# A helical minibinder against a bacterial cyclic nucleotide-binding protein

The starting design was a 71-residue, three-helix minibinder set against a bacterial cyclic nucleotide-binding domain-containing protein. Nothing was measured in a laboratory: every structure and every effect was a computed prediction.

Target sequence: MGASNKNPDLLKKVYLFNDLTQPELEKILALAYEKAYEKESAVFQEGEIGDAFYIVDQGQVRISTMVPGVGEEALKILRPGDYFGEMALIDDFPRSAAAIAHEGEVKLLAIYKRDFKKLMAEDKEMAYKLMAVFIKTLSTRLRDTNDKLKNIFAIAKSF

Starting binder sequence: MDLKELMKLARKAMKKAAKKLAKDFGEDSPAGKLIQKVAMFNLDFGSNDDDDDDTIKFVKKNLKKIKKEKR

Predicted starting complex, target first:
Amino acid sequence: MGASNKNPDLLKKVYLFNDLTQPELEKILALAYEKAYEKESAVFQEGEIGDAFYIVDQGQVRISTMVPGVGEEALKILRPGDYFGEMALIDDFPRSAAAIAHEGEVKLLAIYKRDFKKLMAEDKEMAYKLMAVFIKTLSTRLRDTNDKLKNIFAIAKSF
Amino acid sequence: MDLKELMKLARKAMKKAAKKLAKDFGEDSPAGKLIQKVAMFNLDFGSNDDDDDDTIKFVKKNLKKIKKEKR
């Protein structure tokens, strides 16, 4: 597993790390693993218990789910600088979608839950900053999801 | 405060809300399952700072496909 070509600028794009200092970002980068996936191979499957958070370095990732009565449907296409799967760092909820290498080879940085938790145990100031951003993120997504559910319900009723 | 427990409570609350809405269509129907699935998806993969309508478009598209498959 090579660590020599990790792109430090990718971490600056990650909202979770917004409040981290440059030395703190370097601690995160030191934990990260370079991972490569061939076209159409899965980074993870829907329903899998996640153990890593990912940042797209090269290529595109398709976030998709199996829609009952339809099949696999893509909800998002992620591009270099985007990230996904970060909620697995906090809880043990099964992946709510699959992540698949879209239209070509993908290169990612992976940050494993075990290493992330160890870092947070070792650096409490960093841990506090990260937890504050997770709480803000969760609050925002709960509101957004609730609002979307109301809209979705109305749409579904019209069918 | 334990962040893991907060996440667990948040998911439980959202799952309950989505299930309640899904019951009008049948929880196990394709539409009911879609509603429940999208709620969990948006918690995990939603935008942090942009109110995009990609989720709504996804739902509309797939409700149309579900209707076609039944007809």

Binder helix 1 lay along the target's helical C-terminal stretch, covering hydrophobic residues from M131 to F153. Helix 2 placed F41 and F45 against the target's strands, while its N42 and L43 met target residues between R141 and K148. After a loop, helix 3 touched both the strands and the target's C-terminal end.

Each mutant was made from the incumbent, the best design up to that point, and compared with it.

## Side chains facing the target's strands

The first mutant combined F41N, I56Q and N62F, and it ranked lower than the starting design. Binder F41 had rested against target I63, L75 and K76, whereas asparagine reached only L75. Binder I56 had met target K148, N151 and I152, but glutamine merely grazed N151. The new F62 added target V70. Lost hydrophobic packing at 41 and 56 probably outweighed that gain, although no substitution was isolated.

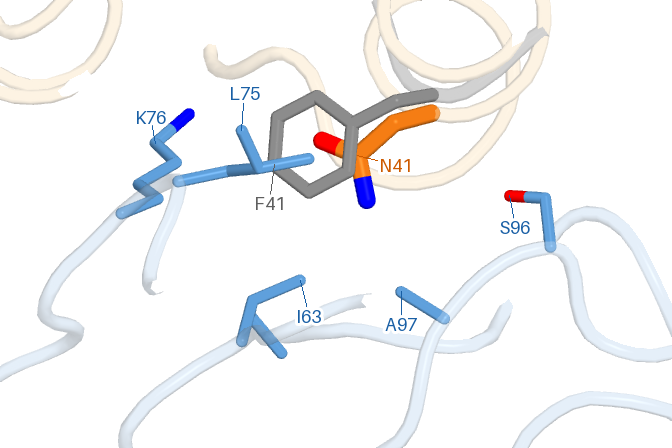
F41N near target I63, L75 and K76, with the old side chain gray, the new one orange and target residues blue. Throughout, dashed lines are the polar contacts of just the one model drawn; some don't hold up in repeat predictions, and the text doesn't count them.

A18L with F41D was predicted to be strongly deleterious. Binder A18 had touched target L149, and F41 had covered target I63 and L75, but the mutant could not be placed reliably enough to read new contacts. Burying a carboxylate among hydrocarbon side chains is costly, which could explain the result. So could crowding by the larger leucine.

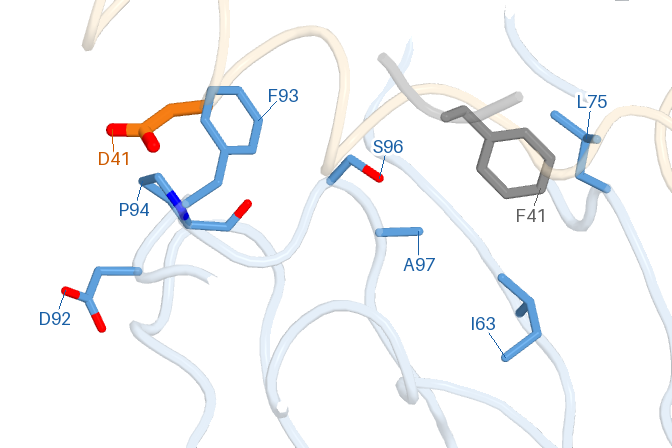
F41D near target I63, L75 and A97, with the mutant laid onto the earlier design's pose.

Together, F45N, N48S and T55I were predicted to be neutral. Binder position 45 lost its packing against target F44, I63, F84 and A97 but kept its backbone hydrogen bond to K76. Serine at 48 gave up target Y15, Y83 and R141, and isoleucine at 55 exchanged target K148 for glancing contacts. The contacts did not explain why these losses were tolerated.

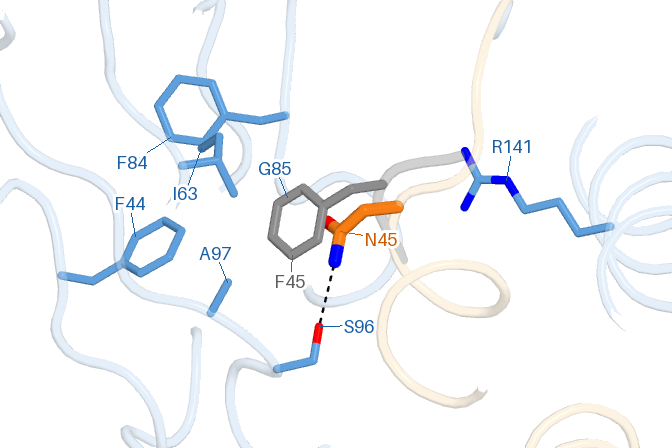
F45N among target F44, I63, F84 and A97.

## The middle of the interface

R11K and L43F left the ranking about where it was. Lysine preserved the arginine's salt bridge to target D91 and its contact with F93, as suited another long, positive side chain. Phenylalanine at 43 retained target R141 and L142 and also reached M87 and L138. The site apparently had room for a ring, though the added contacts brought no net predicted benefit.

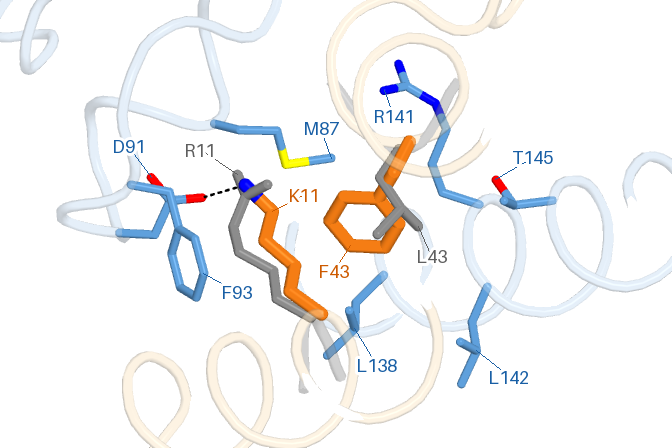
L43F and R11K beside target M87, D91, F93, L138, R141 and L142.

For N42L with N48D, the prediction was essentially unchanged binding. Binder N42 had formed hydrogen bonds to target D144, T145 and K148, whereas leucine simply leaned on T145 and K148. Aspartate at 48 made no lasting contact. Nonpolar packing may have compensated for the hydrogen bonds, which often contribute little where water can replace them.

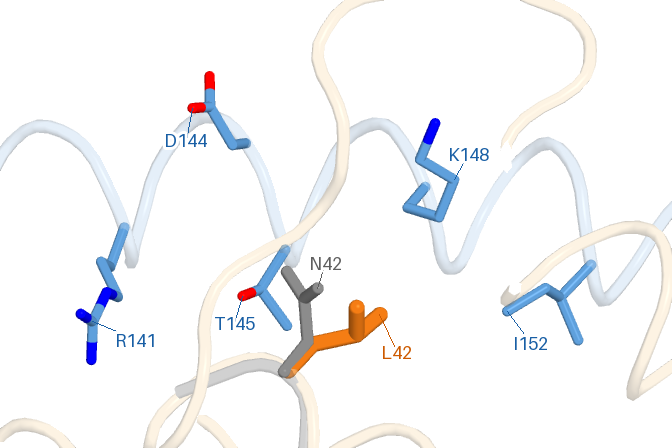
N42L beside target D144, T145 and K148.

The pair A18D and M40R was predicted to diminish binding. Aspartate lost the alanine's contact with target L149, and nearby binder M14 and L21 also lost packing along that helical stretch. Arginine abandoned the methionine's contact with target F93 and only brushed S96. A charge on the hydrophobic face of helix 1 plausibly loosened it, but either substitution could have contributed. The starting design remained the incumbent.

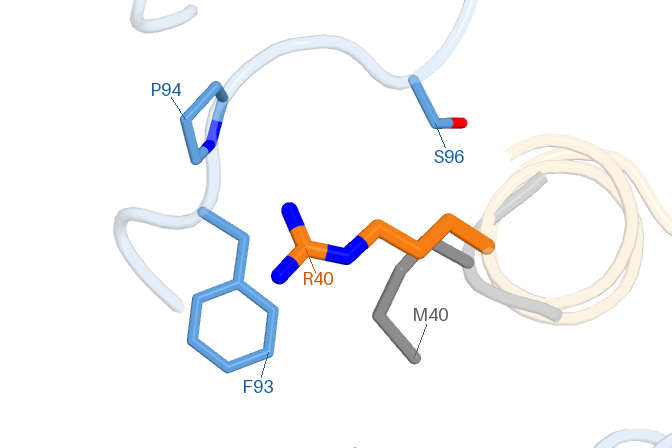
M40R near target F93, P94 and S96.

## The target's C-terminal stretch and neighboring strands

L21Y and F41Y, introduced together, were predicted to boost binding, and this mutant became the incumbent. Tyrosine at 21 kept the leucine's contacts with target L149 and F153 and extended to K150. Tyrosine at 41 stayed against target I63 and L75, though no longer K76. Unlike asparagine or aspartate, it preserved a ring over that hydrophobic patch. Broader coverage at 21 offered one explanation for the gain, but the two effects could not be separated.

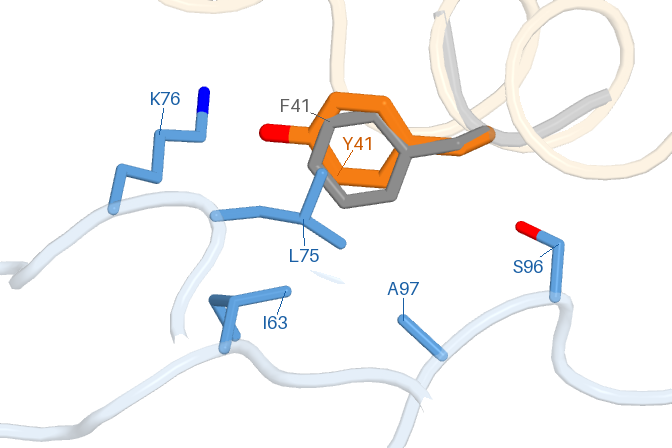
F41Y near target I63, L75 and K76.

Adding R11K, N42E and N48P gave a mutant that ranked about level with the new incumbent. Lysine again maintained the contacts with target D91 and F93. Glutamate at 42 replaced the asparagine's hydrogen bonds with a salt bridge to target K148, while proline at 48 let go of target Y15 and Y83. Position 42 thus seemed to accept quite different chemistries, and the contacts at 48 looked dispensable.

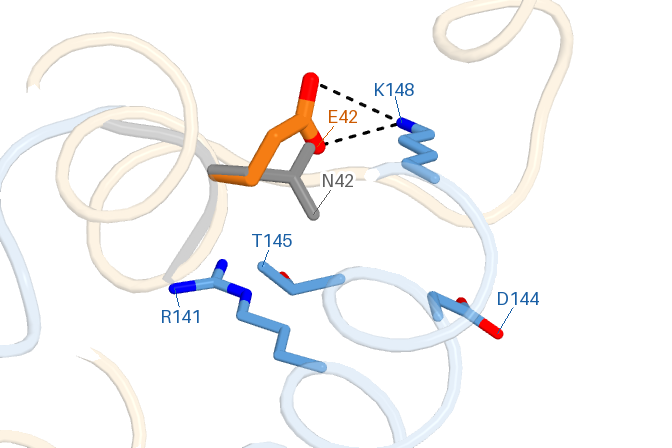
N42E beside target R141, D144, T145 and K148.

With M14R and L43K, the design ranked far lower. Binder M14 had lain against target L142 and T145, and binder L43 against target R141 and L142. No dependable arrangement emerged for the mutant complex. Two positive charges had replaced hydrophobic side chains near a target arginine, so poor burial and repulsion were both likely causes.

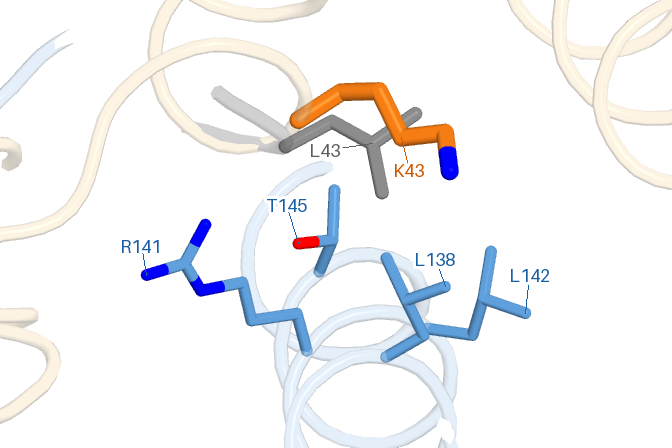
L43K near target L138, R141, L142 and T145.

## Contacts across the three binder helices

The combination of R11K, K60R and K67Y was predicted to be beneficial, and all three substitutions joined the incumbent. Lysine at 11 kept target D91 and F93, and arginine at 60 kept target I155. Tyrosine at 67 lay against target F159, as the lysine had, but without the hydrogen bond to its backbone. Because R11K had appeared in two neutral mutants, the gain more plausibly came from helix 3, perhaps through aromatic packing at 67. The largely unchanged contacts did not settle the matter.

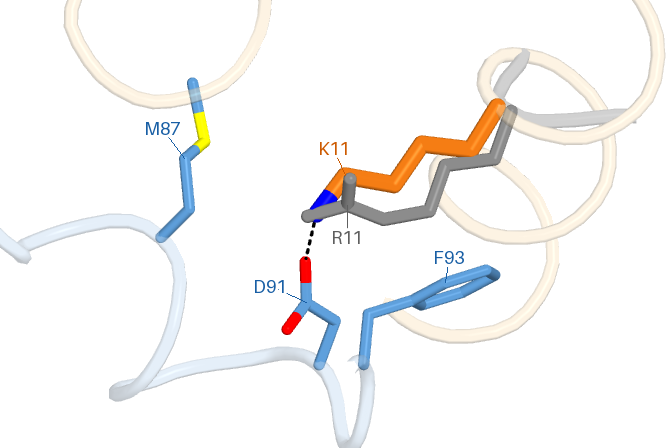
R11K beside target M87, D91 and F93.

N42L paired with T55I made no appreciable difference to predicted binding. Leucine at 42 once more gave up hydrogen bonds while resting on target T145 and K148. Isoleucine at 55 touched target K148 just as threonine had, suggesting that the hydroxyl was unnecessary. Neither substitution was carried forward.

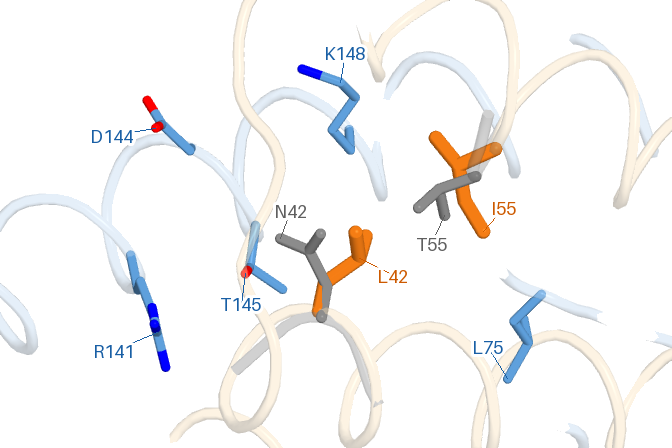
N42L and T55I near target L75, D144, T145 and K148.

A mutant bearing M40H, F45W and N48M was predicted to diminish binding sharply. Histidine touched target S96 but lost the backbone hydrogen bond that position 40 had made to it. Tryptophan still met target F44, I63, F84 and A97 and added a hydrogen bond to S96. Position 48, by then disengaged in the incumbent, gained target Y15, T137 and T140.

Elsewhere, binder Y41 slipped from target I63 toward A97, and binder P30 and K37 lost target P68. The bulky indole may have displaced helix 2, although the other substitutions could not be excluded as causes. New contacts alone were evidently a poor guide to fit.

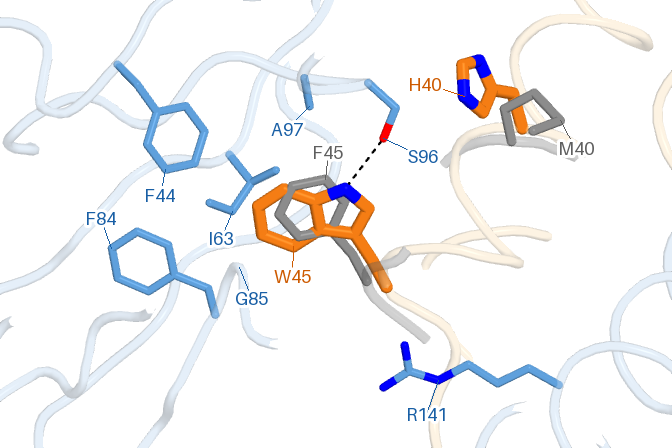
F45W and M40H among target F44, I63, F84, S96 and A97.

## The flanking helices and the loop

D24P, N48S and I56M were jointly predicted to be neutral. Proline retained the aspartate's contact with target F153 but lost its salt bridge to K157, and position 48 stayed disengaged. Methionine at 56 preserved packing against target N151 and I152, most of which glutamine had lost earlier. That contrast was consistent with a preference for a hydrophobic residue there.

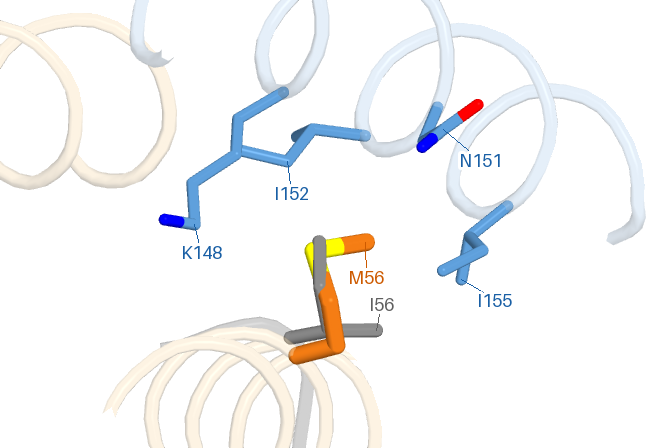
I56M beside target K148, N151, I152 and I155.

The ranking of the N48D, D54Q and K65L mutant was close to the incumbent's. Leucine at 65 kept target V70 while forfeiting the lysine's salt bridge to E73. Positions 48 and 54, previously free of the target, made only faint contacts. The lost ion pair may have mattered little, or a new one between binder D51 and target K76 may have offset it.

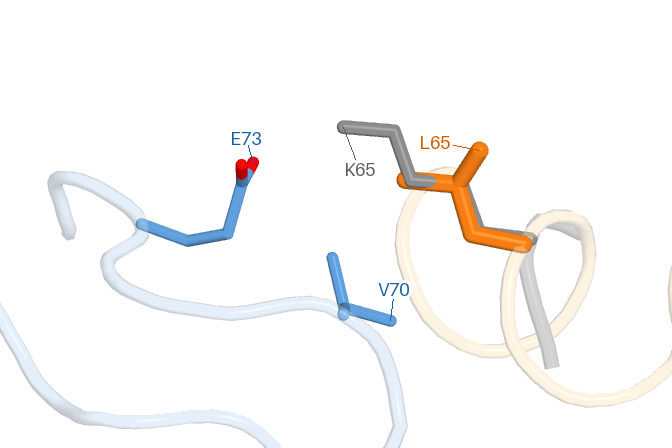
K65L beside target V70 and E73.

Introducing M14I, L43I and N62Q left predicted binding much the same. The isoleucines preserved the earlier contacts around target L142, and glutamine kept target V67 and E73 while adding a hydrogen bond to the latter. Set beside the tolerated L43F and the deleterious M14R and L43K pair, this suggested that hydrophobic character mattered more here than exact shape.

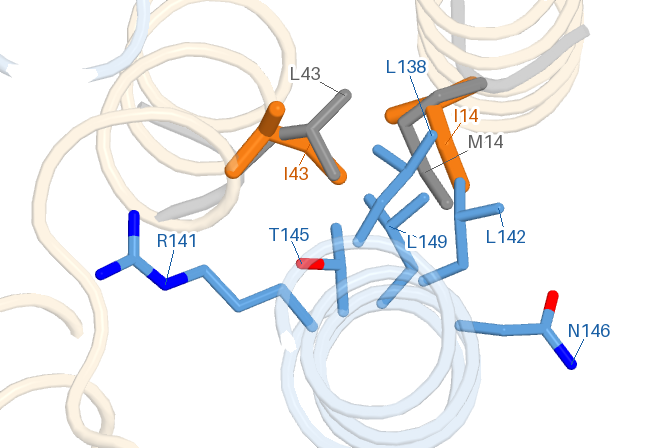
L43I and M14I near target L138, R141, L142 and T145.

A17R with D49M ranked neither clearly higher nor clearly lower. Binder A17 had made no persistent contact, whereas arginine formed a hydrogen bond to target N146 and lay against N146 and L149. Position 49 stayed clear of the target before and after. The cost of ordering a flexible arginine may have cancelled its new interactions, and the incumbent was retained.

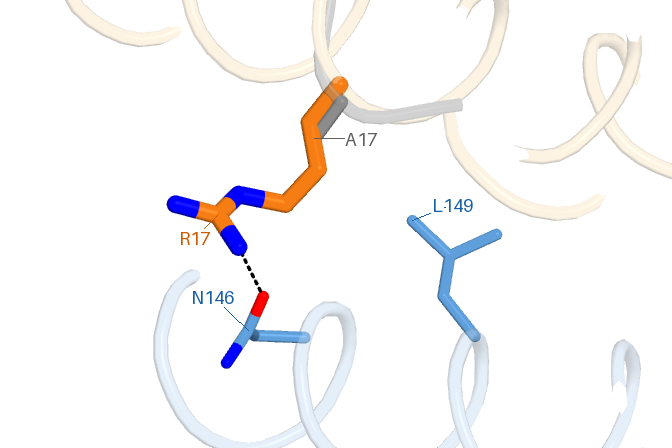
A17R beside target N146 and L149.

## The interface as a whole

The best design overall carried L21Y and F41Y together with R11K, K60R and K67Y. It ranked far higher than the starting design, and its interface was predicted with confidence.

Final binder sequence: MDLKELMKLAKKAMKKAAKKYAKDFGEDSPAGKLIQKVAMYNLDFGSNDDDDDDTIKFVRKNLKKIYKEKR

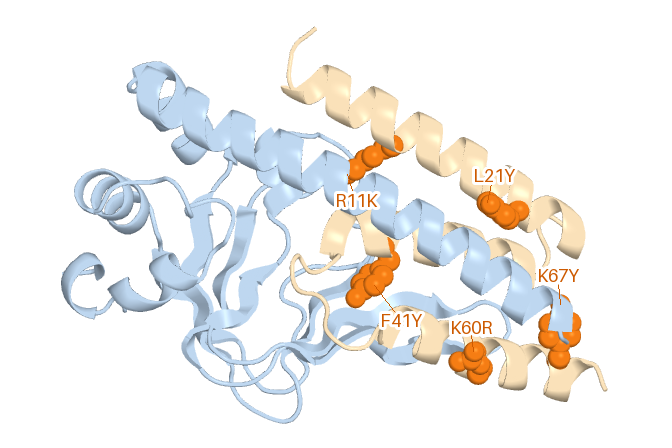
The whole final complex, with the target pale blue, the binder pale orange and side chains that differ from the start as orange spheres.

The predictions favored a continuous hydrophobic face along the target's C-terminal stretch, supplied by binder L3, M7, A10, M14, A18, Y21 and F25, with L43, I56, V59 and L63 alongside. Rings at binder 41, 45 and 58 covered the target's strands, although the one at 45 was dispensable in one mutant. Lysine or arginine at binder 11 suited target D91. Both improved mutants placed a tyrosine beside a target phenylalanine, 21 by F153 and 67 by F159, but always in company with other substitutions.

Binder position 42 accepted polar, acidic or hydrophobic side chains, and loop position 48 tolerated several replacements. Judging from the combined mutants, the changes to avoid were charges at binder 14, 18 and 43, small polar or acidic residues at 41, and possibly glutamine at 56, arginine or histidine at 40, and tryptophan at 45. Overall, the predictions favored keeping the target's hydrophobic surfaces covered by nonpolar or aromatic side chains that fitted without disturbing their neighbors.